Designing a small binder for a response regulator

An arginine, long and positively charged, stands near the start of a helix on our target, a response regulator (or possibly one domain of it). Beyond it runs a largely oily stretch of valine, leucine and methionine. The binder is a helical protein of 90 residues.

The target sequence: MTYTMLIVDDSRVSRLMIRTLVATQRPHWHFLEASNTQEAIDHAIRESIQLAAMDLNTSSIDGFEAARQLHALQDDTKIVLLTANVEQSVRERAQHAQLHFIGKPVTEQTVADMLAIAEG

The starting binder: SDDKFAEVLKKFASPENKLKILLLIFQILEILENGNFDEKEIRKKLKKIFKSNPDYDVVEIFLKALAEIFDFSDEQYNLLMSLVKKEKNQ

Predicted complex (target, then binder):
Amino acid sequence: MTYTMLIVDDSRVSRLMIRTLVATQRPHWHFLEASNTQEAIDHAIRESIQLAAMDLNTSSIDGFEAARQLHALQDDTKIVLLTANVEQSVRERAQHAQLHFIGKPVTEQTVADMLAIAEG
Amino acid sequence: SDDKFAEVLKKFASPENKLKILLLIFQILEILENGNFDEKEIRKKLKKIFKSNPDYDVVEIFLKALAEIFDFSDEQYNLLMSLVKKEKNQ
Repeated sequence: MTYTMLIVDDSRVSRLMIRTLVATQRPHWHFLEASNTQEAIDHAIRESIQLAAMDLNTSSIDGFEAARQLHALQDDTKIVLLTANVEQSVRERAQHAQLHFIGKPVTEQTVADMLAIAEG
Repeated sequence: SDDKFAEVLKKFASPENKLKILLLIFQILEILENGNFDEKEIRKKLKKIFKSNPDYDVVEIFLKALAEIFDFSDEQYNLLMSLVKKEKNQ
């Protein structure tokens, strides 16, 4: 079984950062990237995804909606929402939706937390 | 390309500091990508990089490669290099 991680963020810098940091720890994982919800769903139609890291809100991405659509296709994918907005209400929504929630900025702990979610 | 990026990564500081330096560099690039040129934050992160990696030339080469990969404007690139030069001279 191949571990495939999908990274959904409209920033090319952010996607390369996350990919680089995770690949440093897991060099044999397969990586897919999407700059918007439609690209993320197109990947999920074609490939099995074990972990998805999704930016919660950008001009091109609604992270809760992208997560809902991805789970409609692959309900066992582990999804981490990344956000600068760490308000308790957002955290509670993620928990209710059975999504993992990690605050930005990305740190070494962020990478460790994502790996623990993927492999836990 | 991924090959060019991988080659530059091999020239990094010691493995002990590699992840920390990568994080700082990507955080600088995120600031520049957003168009909010927060020079104080960029300089703060550069100071941390130079404390943990004395090889200014490796850091400069890496930042130049990433600026090319991300198609930074001349304005973004010139700002970044001027700040790098200032921190080198301190």

All structures and binding effects here are computed predictions, not measurements. Each candidate makes substitutions in the best binder so far, the incumbent, and is compared with it. At the start, the binder's second helix lies along the site, flanked by its first and fourth.

We begin with leucine 23 to methionine and glutamate 33 to histidine. The leucine rests on the target's Leu21, Val106, Thr107 and Glu108, while the glutamate touches Val13 and hydrogen-bonds to Ser11 and the Arg12 backbone. Does predicted binding get better or worse? Worse, most likely. The candidate has no reliable placement on the target, and either substitution could be responsible.

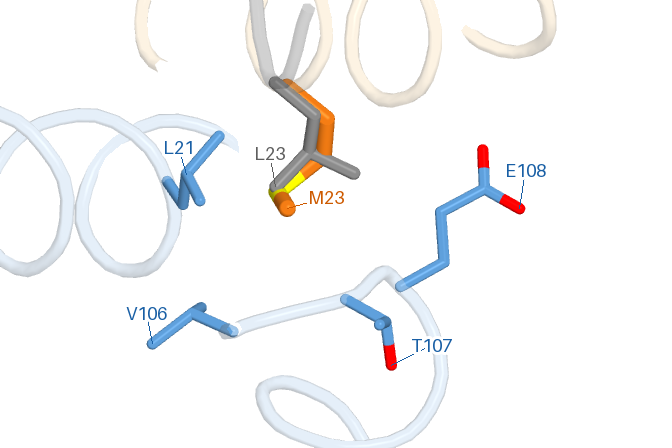
Leucine 23 to methionine beside Leu21, Val106, Thr107 and Glu108, with the old side chain gray, the new one orange and the target's residues blue. In every panel, a dashed line is a polar contact in that particular model; the text follows the consensus of the predictions, so the two can differ.

Phenylalanine 26 to leucine replaces a ring lying across the target's Leu16, Met17 and Thr20. Would we regret ordering it? Probably, as predicted binding weakens. The binder's position becomes uncertain, perhaps because leucine cannot cover the same breadth of surface.

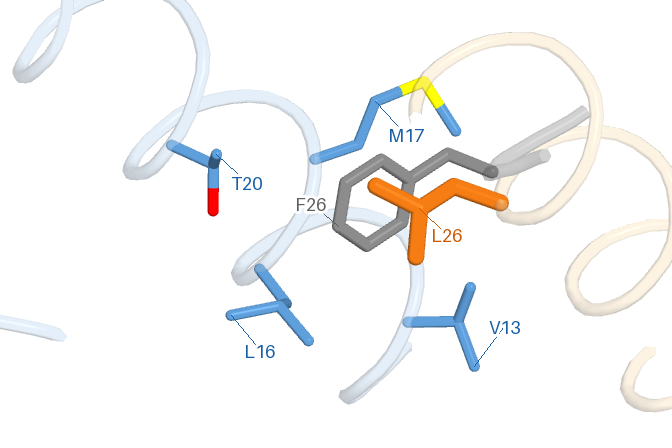
Phenylalanine 26 to leucine near the target's Val13, Leu16, Met17 and Thr20.

Isoleucine 69 to glutamate alters a fourth-helix residue whose backbone hydrogen-bonds to the target's Arg12. How does binding shift, if at all? It is predicted to stay about level, so the incumbent remains. Glutamate keeps the same bond, which suggests that the side chain matters little here.

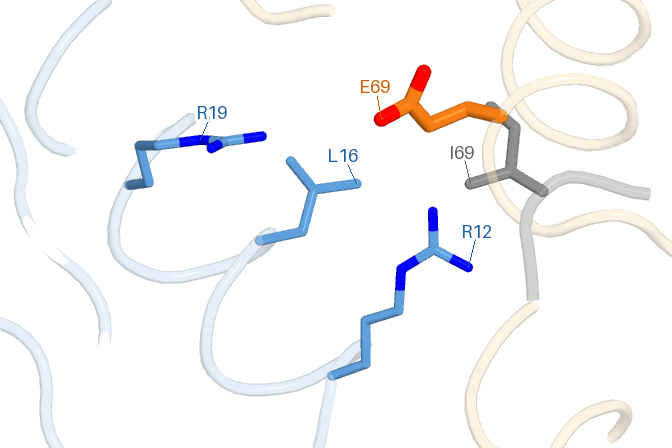
Isoleucine 69 to glutamate near the target's Arg12, Leu16 and Arg19.

Next come lysine 20 to glutamine and phenylalanine 26 to glutamine. The lysine only grazes the target's Glu108, while the ring covers Leu16, Met17 and Thr20. Is binding left unchanged? No, the prediction drops sharply, and no dependable pose emerges. A polar amide is plausibly a poor cover for that oily patch, though the lysine's loss may contribute.

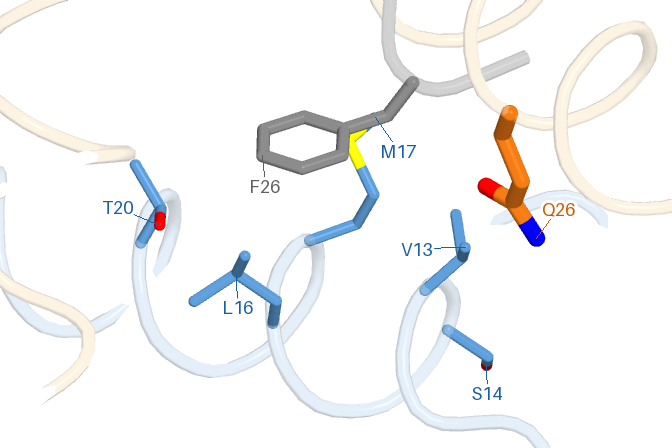
Phenylalanine 26 to glutamine near the target's Val13, Ser14, Leu16, Met17 and Thr20.

Leucine 19 to glutamine is paired with leucine 22 to phenylalanine. Both leucines touch the target's Leu21, with the first also reaching Glu108 and the second Thr20. Better or worse? Worse, by the prediction, with the docking unresolved. Added polarity at 19 or added bulk at 22 could each disturb the fit.

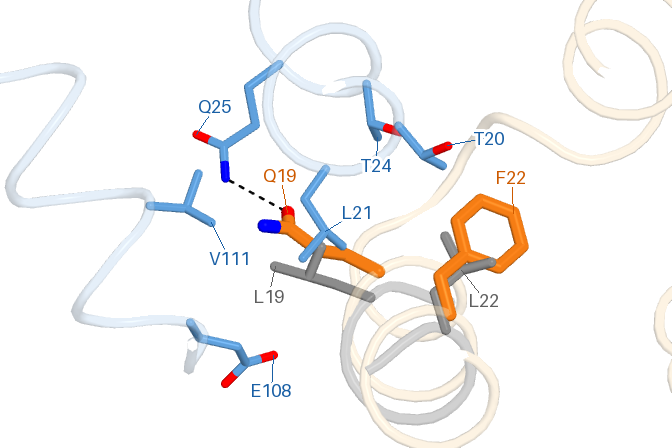
Leucine 19 to glutamine and leucine 22 to phenylalanine near the target's Thr20, Leu21, Thr24, Gln25, Glu108 and Val111.

Leucine 9 to phenylalanine, at a first-helix contact with the target's Thr20, joins phenylalanine 26 to leucine over Leu16, Met17 and Thr20. Is this an order we would regret? Probably, since modelled binding falls and the pose is unsettled. Leu26 already does poorly alone, and a ring at 9 apparently cannot compensate.

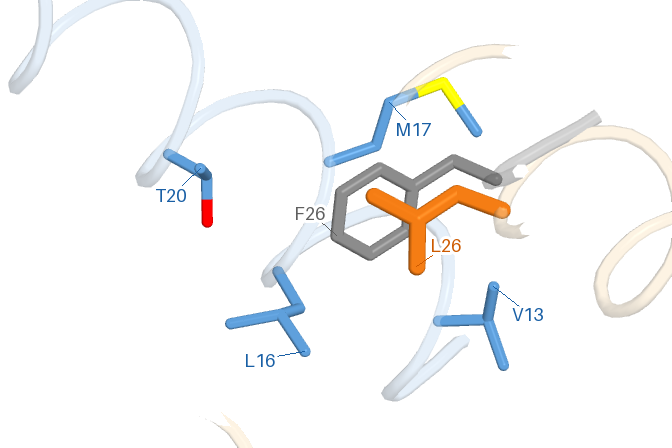
Phenylalanine 26 to leucine beside the target's Val13, Leu16, Met17 and Thr20.

Leucine 9 to phenylalanine, against the target's Thr20, now comes with leucine 23 to tyrosine, against Leu21 and the stretch from Val106 to Glu108. Which way does binding shift? Downward, in the prediction. With no trustworthy pose to inspect, crowding by either ring is only a guess.

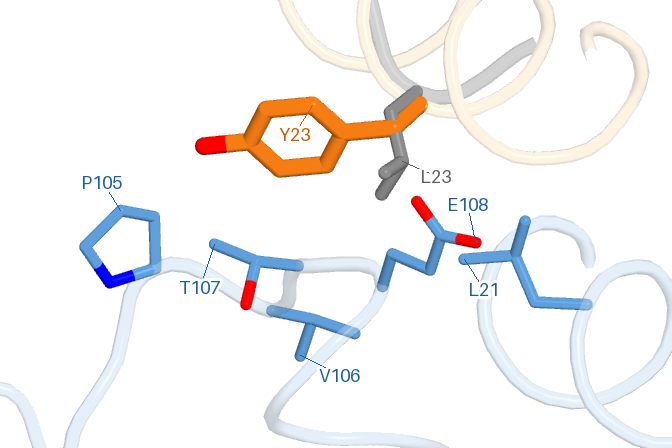
Leucine 23 to tyrosine near the target's Leu21, Pro105, Val106, Thr107 and Glu108.

Phenylalanine 26 to threonine puts a small, polar residue where the ring meets the target's Leu16, Met17 and Thr20. Does binding stay the same? No, it is computed to fall a long way, and the binder finds no clear seat. Threonine probably leaves much of the patch uncovered.

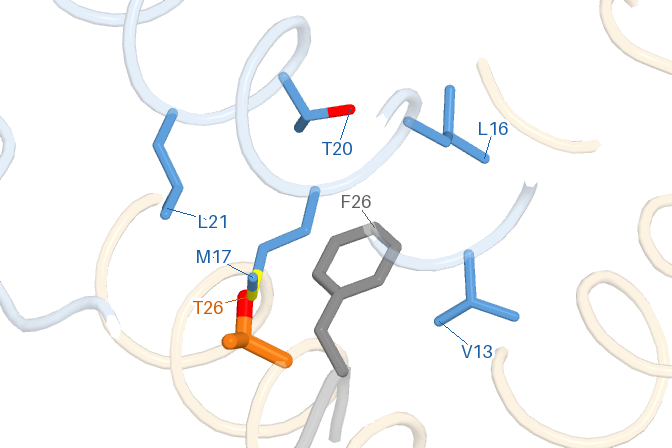
Phenylalanine 26 to threonine, with the variant laid onto the earlier design's pose, near the target's Val13, Leu16, Met17, Thr20 and Leu21.

Glutamate 30 to leucine changes a residue that touches the target's Val13 and hydrogen-bonds to Ser14. Is predicted binding worse or better? Better, most likely, and this becomes the incumbent. Leu30 gives up the hydrogen bond but nestles against Val13, Ser14 and Met17. A compact, uncharged side chain seems to suit these mostly greasy neighbors.

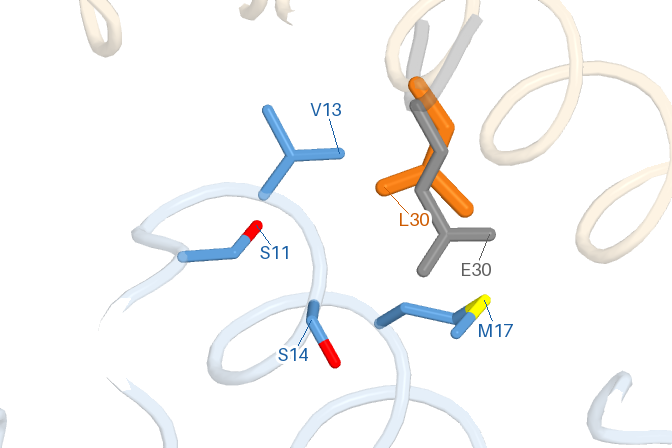
Glutamate 30 to leucine near the target's Ser11, Val13, Ser14 and Met17.

Glutamate 33 to glutamine neutralizes a residue that now touches the target's Ser11 and Val13 and hydrogen-bonds to the serine. Would ordering it bring regret? Probably, for expected binding declines. Gln33 keeps the hydrogen bond but packs only against Val13, which the binder's Leu29 stops touching. A negative charge may be preferred here, since the start of a helix carries a partial positive one.

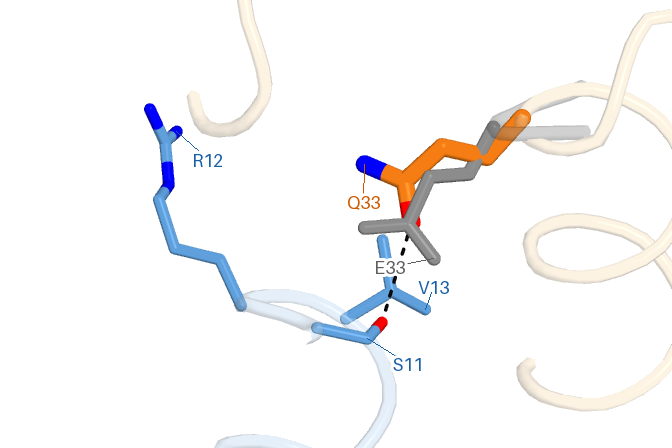
Glutamate 33 to glutamine near the target's Ser11, Arg12 and Val13.

Leucine 19 to threonine comes with leucine 30 to tyrosine. The first leucine meets the target's Leu21 and Glu108, the second Val13, Ser14 and Met17. Does binding move? It moves down, the prediction says. Thr19 retains only Glu108, and Tyr30 merely brushes Ser11 and Val13. Lost hydrophobic packing at either position could explain it.

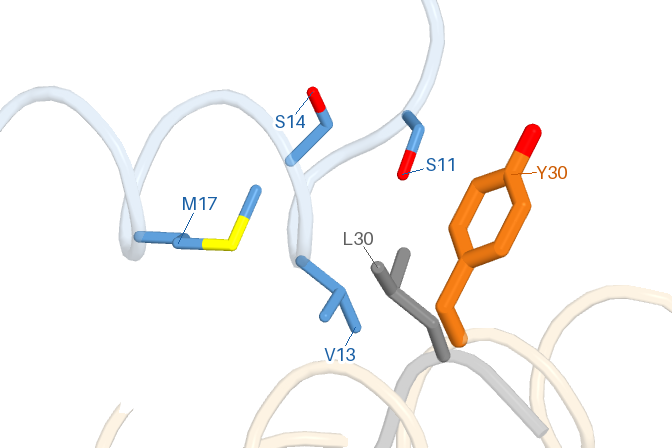
Leucine 30 to tyrosine near the target's Ser11, Val13, Ser14 and Met17.

Aspartate 3 to alanine and phenylalanine 62 to isoleucine affect residues with no steady hold on the target. Do they leave binding unchanged? No, predicted binding rises, and both are carried forward. Neither new residue makes a lasting contact, so the interface offers no explanation. An effect on the binder's own fold is possible.

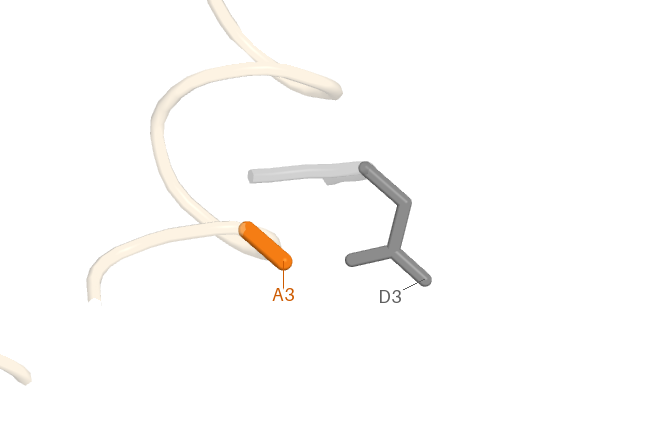
Aspartate 3 to alanine, with the old binder laid onto the new pose and no target residue close enough to draw.

Phenylalanine 26 to methionine offers a flexible, oily chain in place of the ring on the target's Leu16, Met17 and Thr20. Does binding improve or worsen? It is predicted to worsen greatly. Met26 reaches Leu16 and Met17 but loses Thr20, and a new contact between the binder's Leu22 and the target's Leu21 does not make up the difference. The ring's broad, rigid shape seems to matter beyond its greasiness.

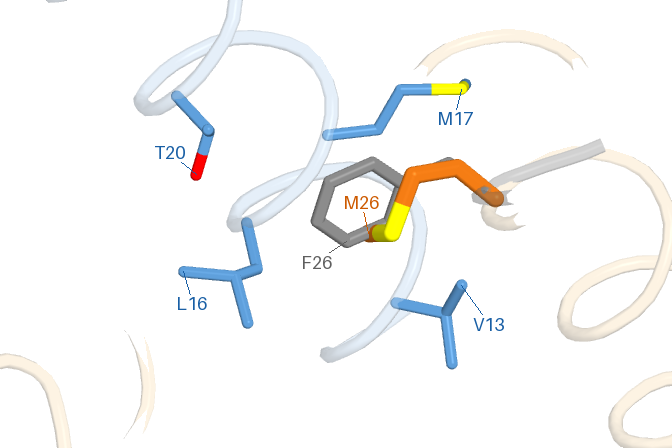
Phenylalanine 26 to methionine near the target's Val13, Leu16, Met17 and Thr20.

Proline 54 to lysine, in a loop with no steady target contact, accompanies phenylalanine 70 to leucine, which sits against the target's Arg12, Val13 and Leu16. Any regret in ordering this one? No, computed binding improves, and it takes over as incumbent.

Lys54 stays clear of the target, while Leu70 keeps the ring's partners and adds a hydrogen bond from its backbone to Arg12. The binder's Glu33 gains bonds to the backbone of Arg12 and Val13, and its Phe72 meets Val13, though Phe5 leaves Leu16. The smaller residue may let this end settle closer, but the two substitutions are not tested separately.

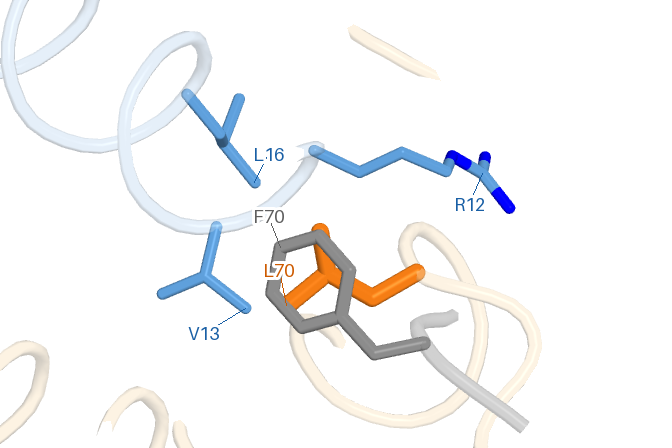
Phenylalanine 70 to leucine near the target's Arg12, Val13 and Leu16.

Leucine 23 to isoleucine reshapes the contact with the target's Leu21, Val106, Thr107 and Glu108, while tyrosine 56 to lysine changes a residue with no regular target partner. How does binding respond? It shifts upward in the prediction, and both substitutions stay. Ile23 trades Val106 for Met17, and Lys56 remains off the interface. The binder's Leu30 loses Met17, and its Asp71 loses a salt bridge to Arg12. Isoleucine's branching may fit better, although the gain could come from either change.

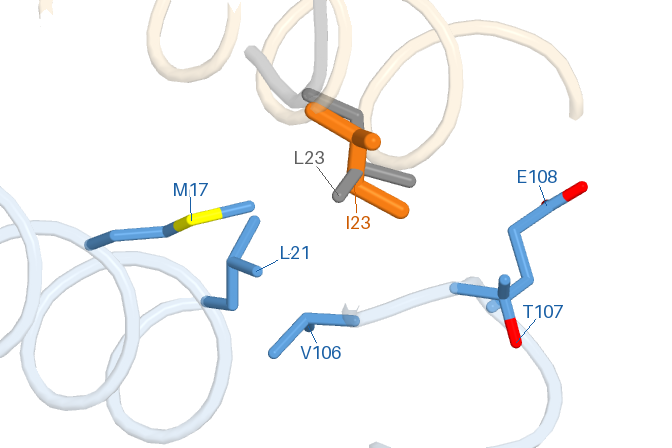
Leucine 23 to isoleucine near the target's Met17, Leu21, Val106, Thr107 and Glu108.

Leucine 70 to tyrosine replaces a residue that touches the target's Arg12, Val13 and Leu16 and bonds to Arg12 through its backbone. Is binding unaffected? No, the modelled drop is large. Tyr70 keeps Arg12 and Leu16 but loses Val13 and the hydrogen bond. Since phenylalanine could reach Val13, tyrosine's extra hydroxyl may be too bulky or polar for this spot.

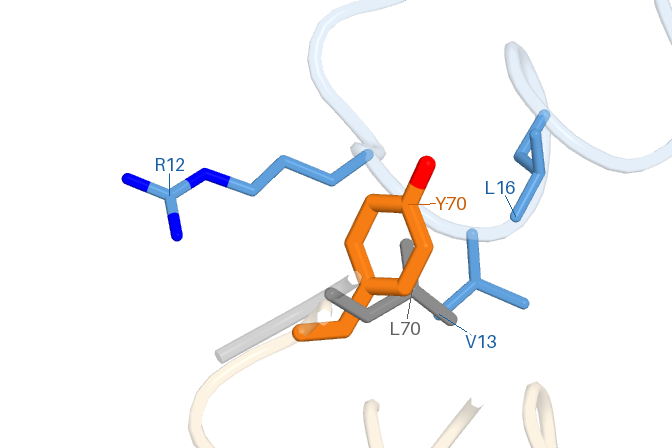
Leucine 70 to tyrosine near the target's Arg12, Val13 and Leu16.

Isoleucine 23 to lysine is combined with leucine 70 to tyrosine. The isoleucine lies on the target's Met17, Leu21, Thr107 and Glu108, the leucine on Arg12, Val13 and Leu16. Better or worse? Far worse, as predicted, and without a credible pose. Tyr70 is costly alone, so lysine's share is unclear, but any attraction to Glu108 fails to rescue the pair.

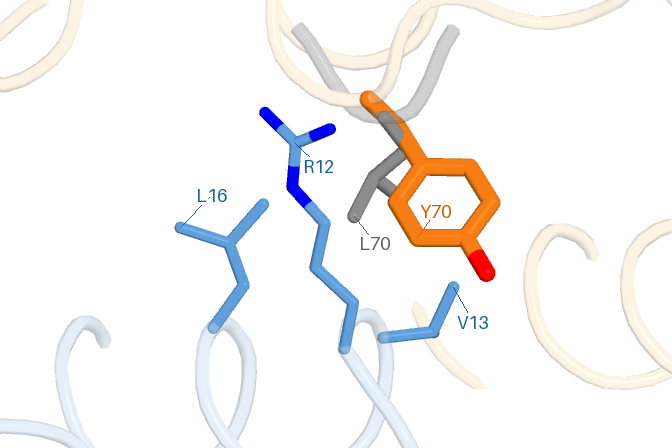
Leucine 70 to tyrosine beside the target's Arg12, Val13 and Leu16.

Leucine 19 to proline goes with phenylalanine 26 to tyrosine. Leu19 by now touches the target's Leu21, Thr24, Gln25, Glu108 and Val111, and Phe26 covers Leu16, Met17 and Thr20. Would we regret this order? Probably, as predicted binding goes down.

Tyr26 keeps the ring's contacts and hydrogen-bonds to Thr20, but Pro19 holds only Glu108. The binder's Lys20 gains Glu108 and Asp71 regains its Arg12 salt bridge, while Ile23 loses Met17. Proline, short and awkward in helices, is the likelier culprit, though neither substitution is tried alone.

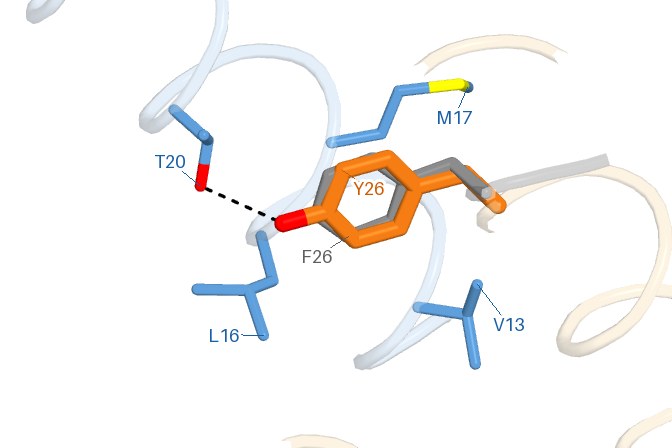
Phenylalanine 26 to tyrosine near the target's Val13, Leu16, Met17 and Thr20.

The best design overall carries Ala3, Ile23, Leu30, Lys54, Lys56, Ile62 and Leu70. It is predicted to bind far better than the starting binder, with a confidently modelled interface.

Its sequence: SDAKFAEVLKKFASPENKLKILILIFQILLILENGNFDEKEIRKKLKKIFKSNKDKDVVEIILKALAEILDFSDEQYNLLMSLVKKEKNQ

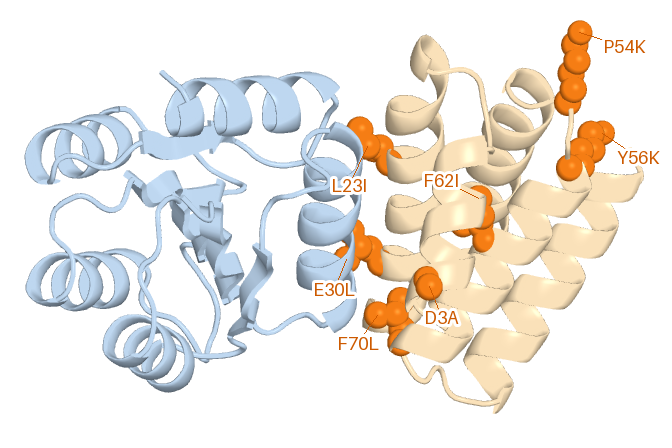
The final complex, with the target pale blue, the binder pale orange and the side chains that differ from the start as orange spheres.

For this target, the predictions favor a hydrophobic stripe along the binder's second helix. Phe26 is its center, spanning the target's Leu16, Met17 and Thr20, and leucine, methionine and threonine are poor replacements. Leucine at 30 suits the target's Val13 and Ser14, with Leu29 alongside. Branched, oily residues at 19, 22 and 23 cover the target's Leu21 and its surroundings, though the evidence there comes from paired substitutions.

Around the target's Arg12, the predictions favor glutamate over glutamine at binder position 33, leucine at 70, and backbone hydrogen bonds from 69 and 70, with the side chain at 69 apparently free to vary. They argue against tyrosine at 70, against losing the ring at 26, and, more tentatively, against polar residues or proline at 19 and bulky tyrosines at 23 and 30.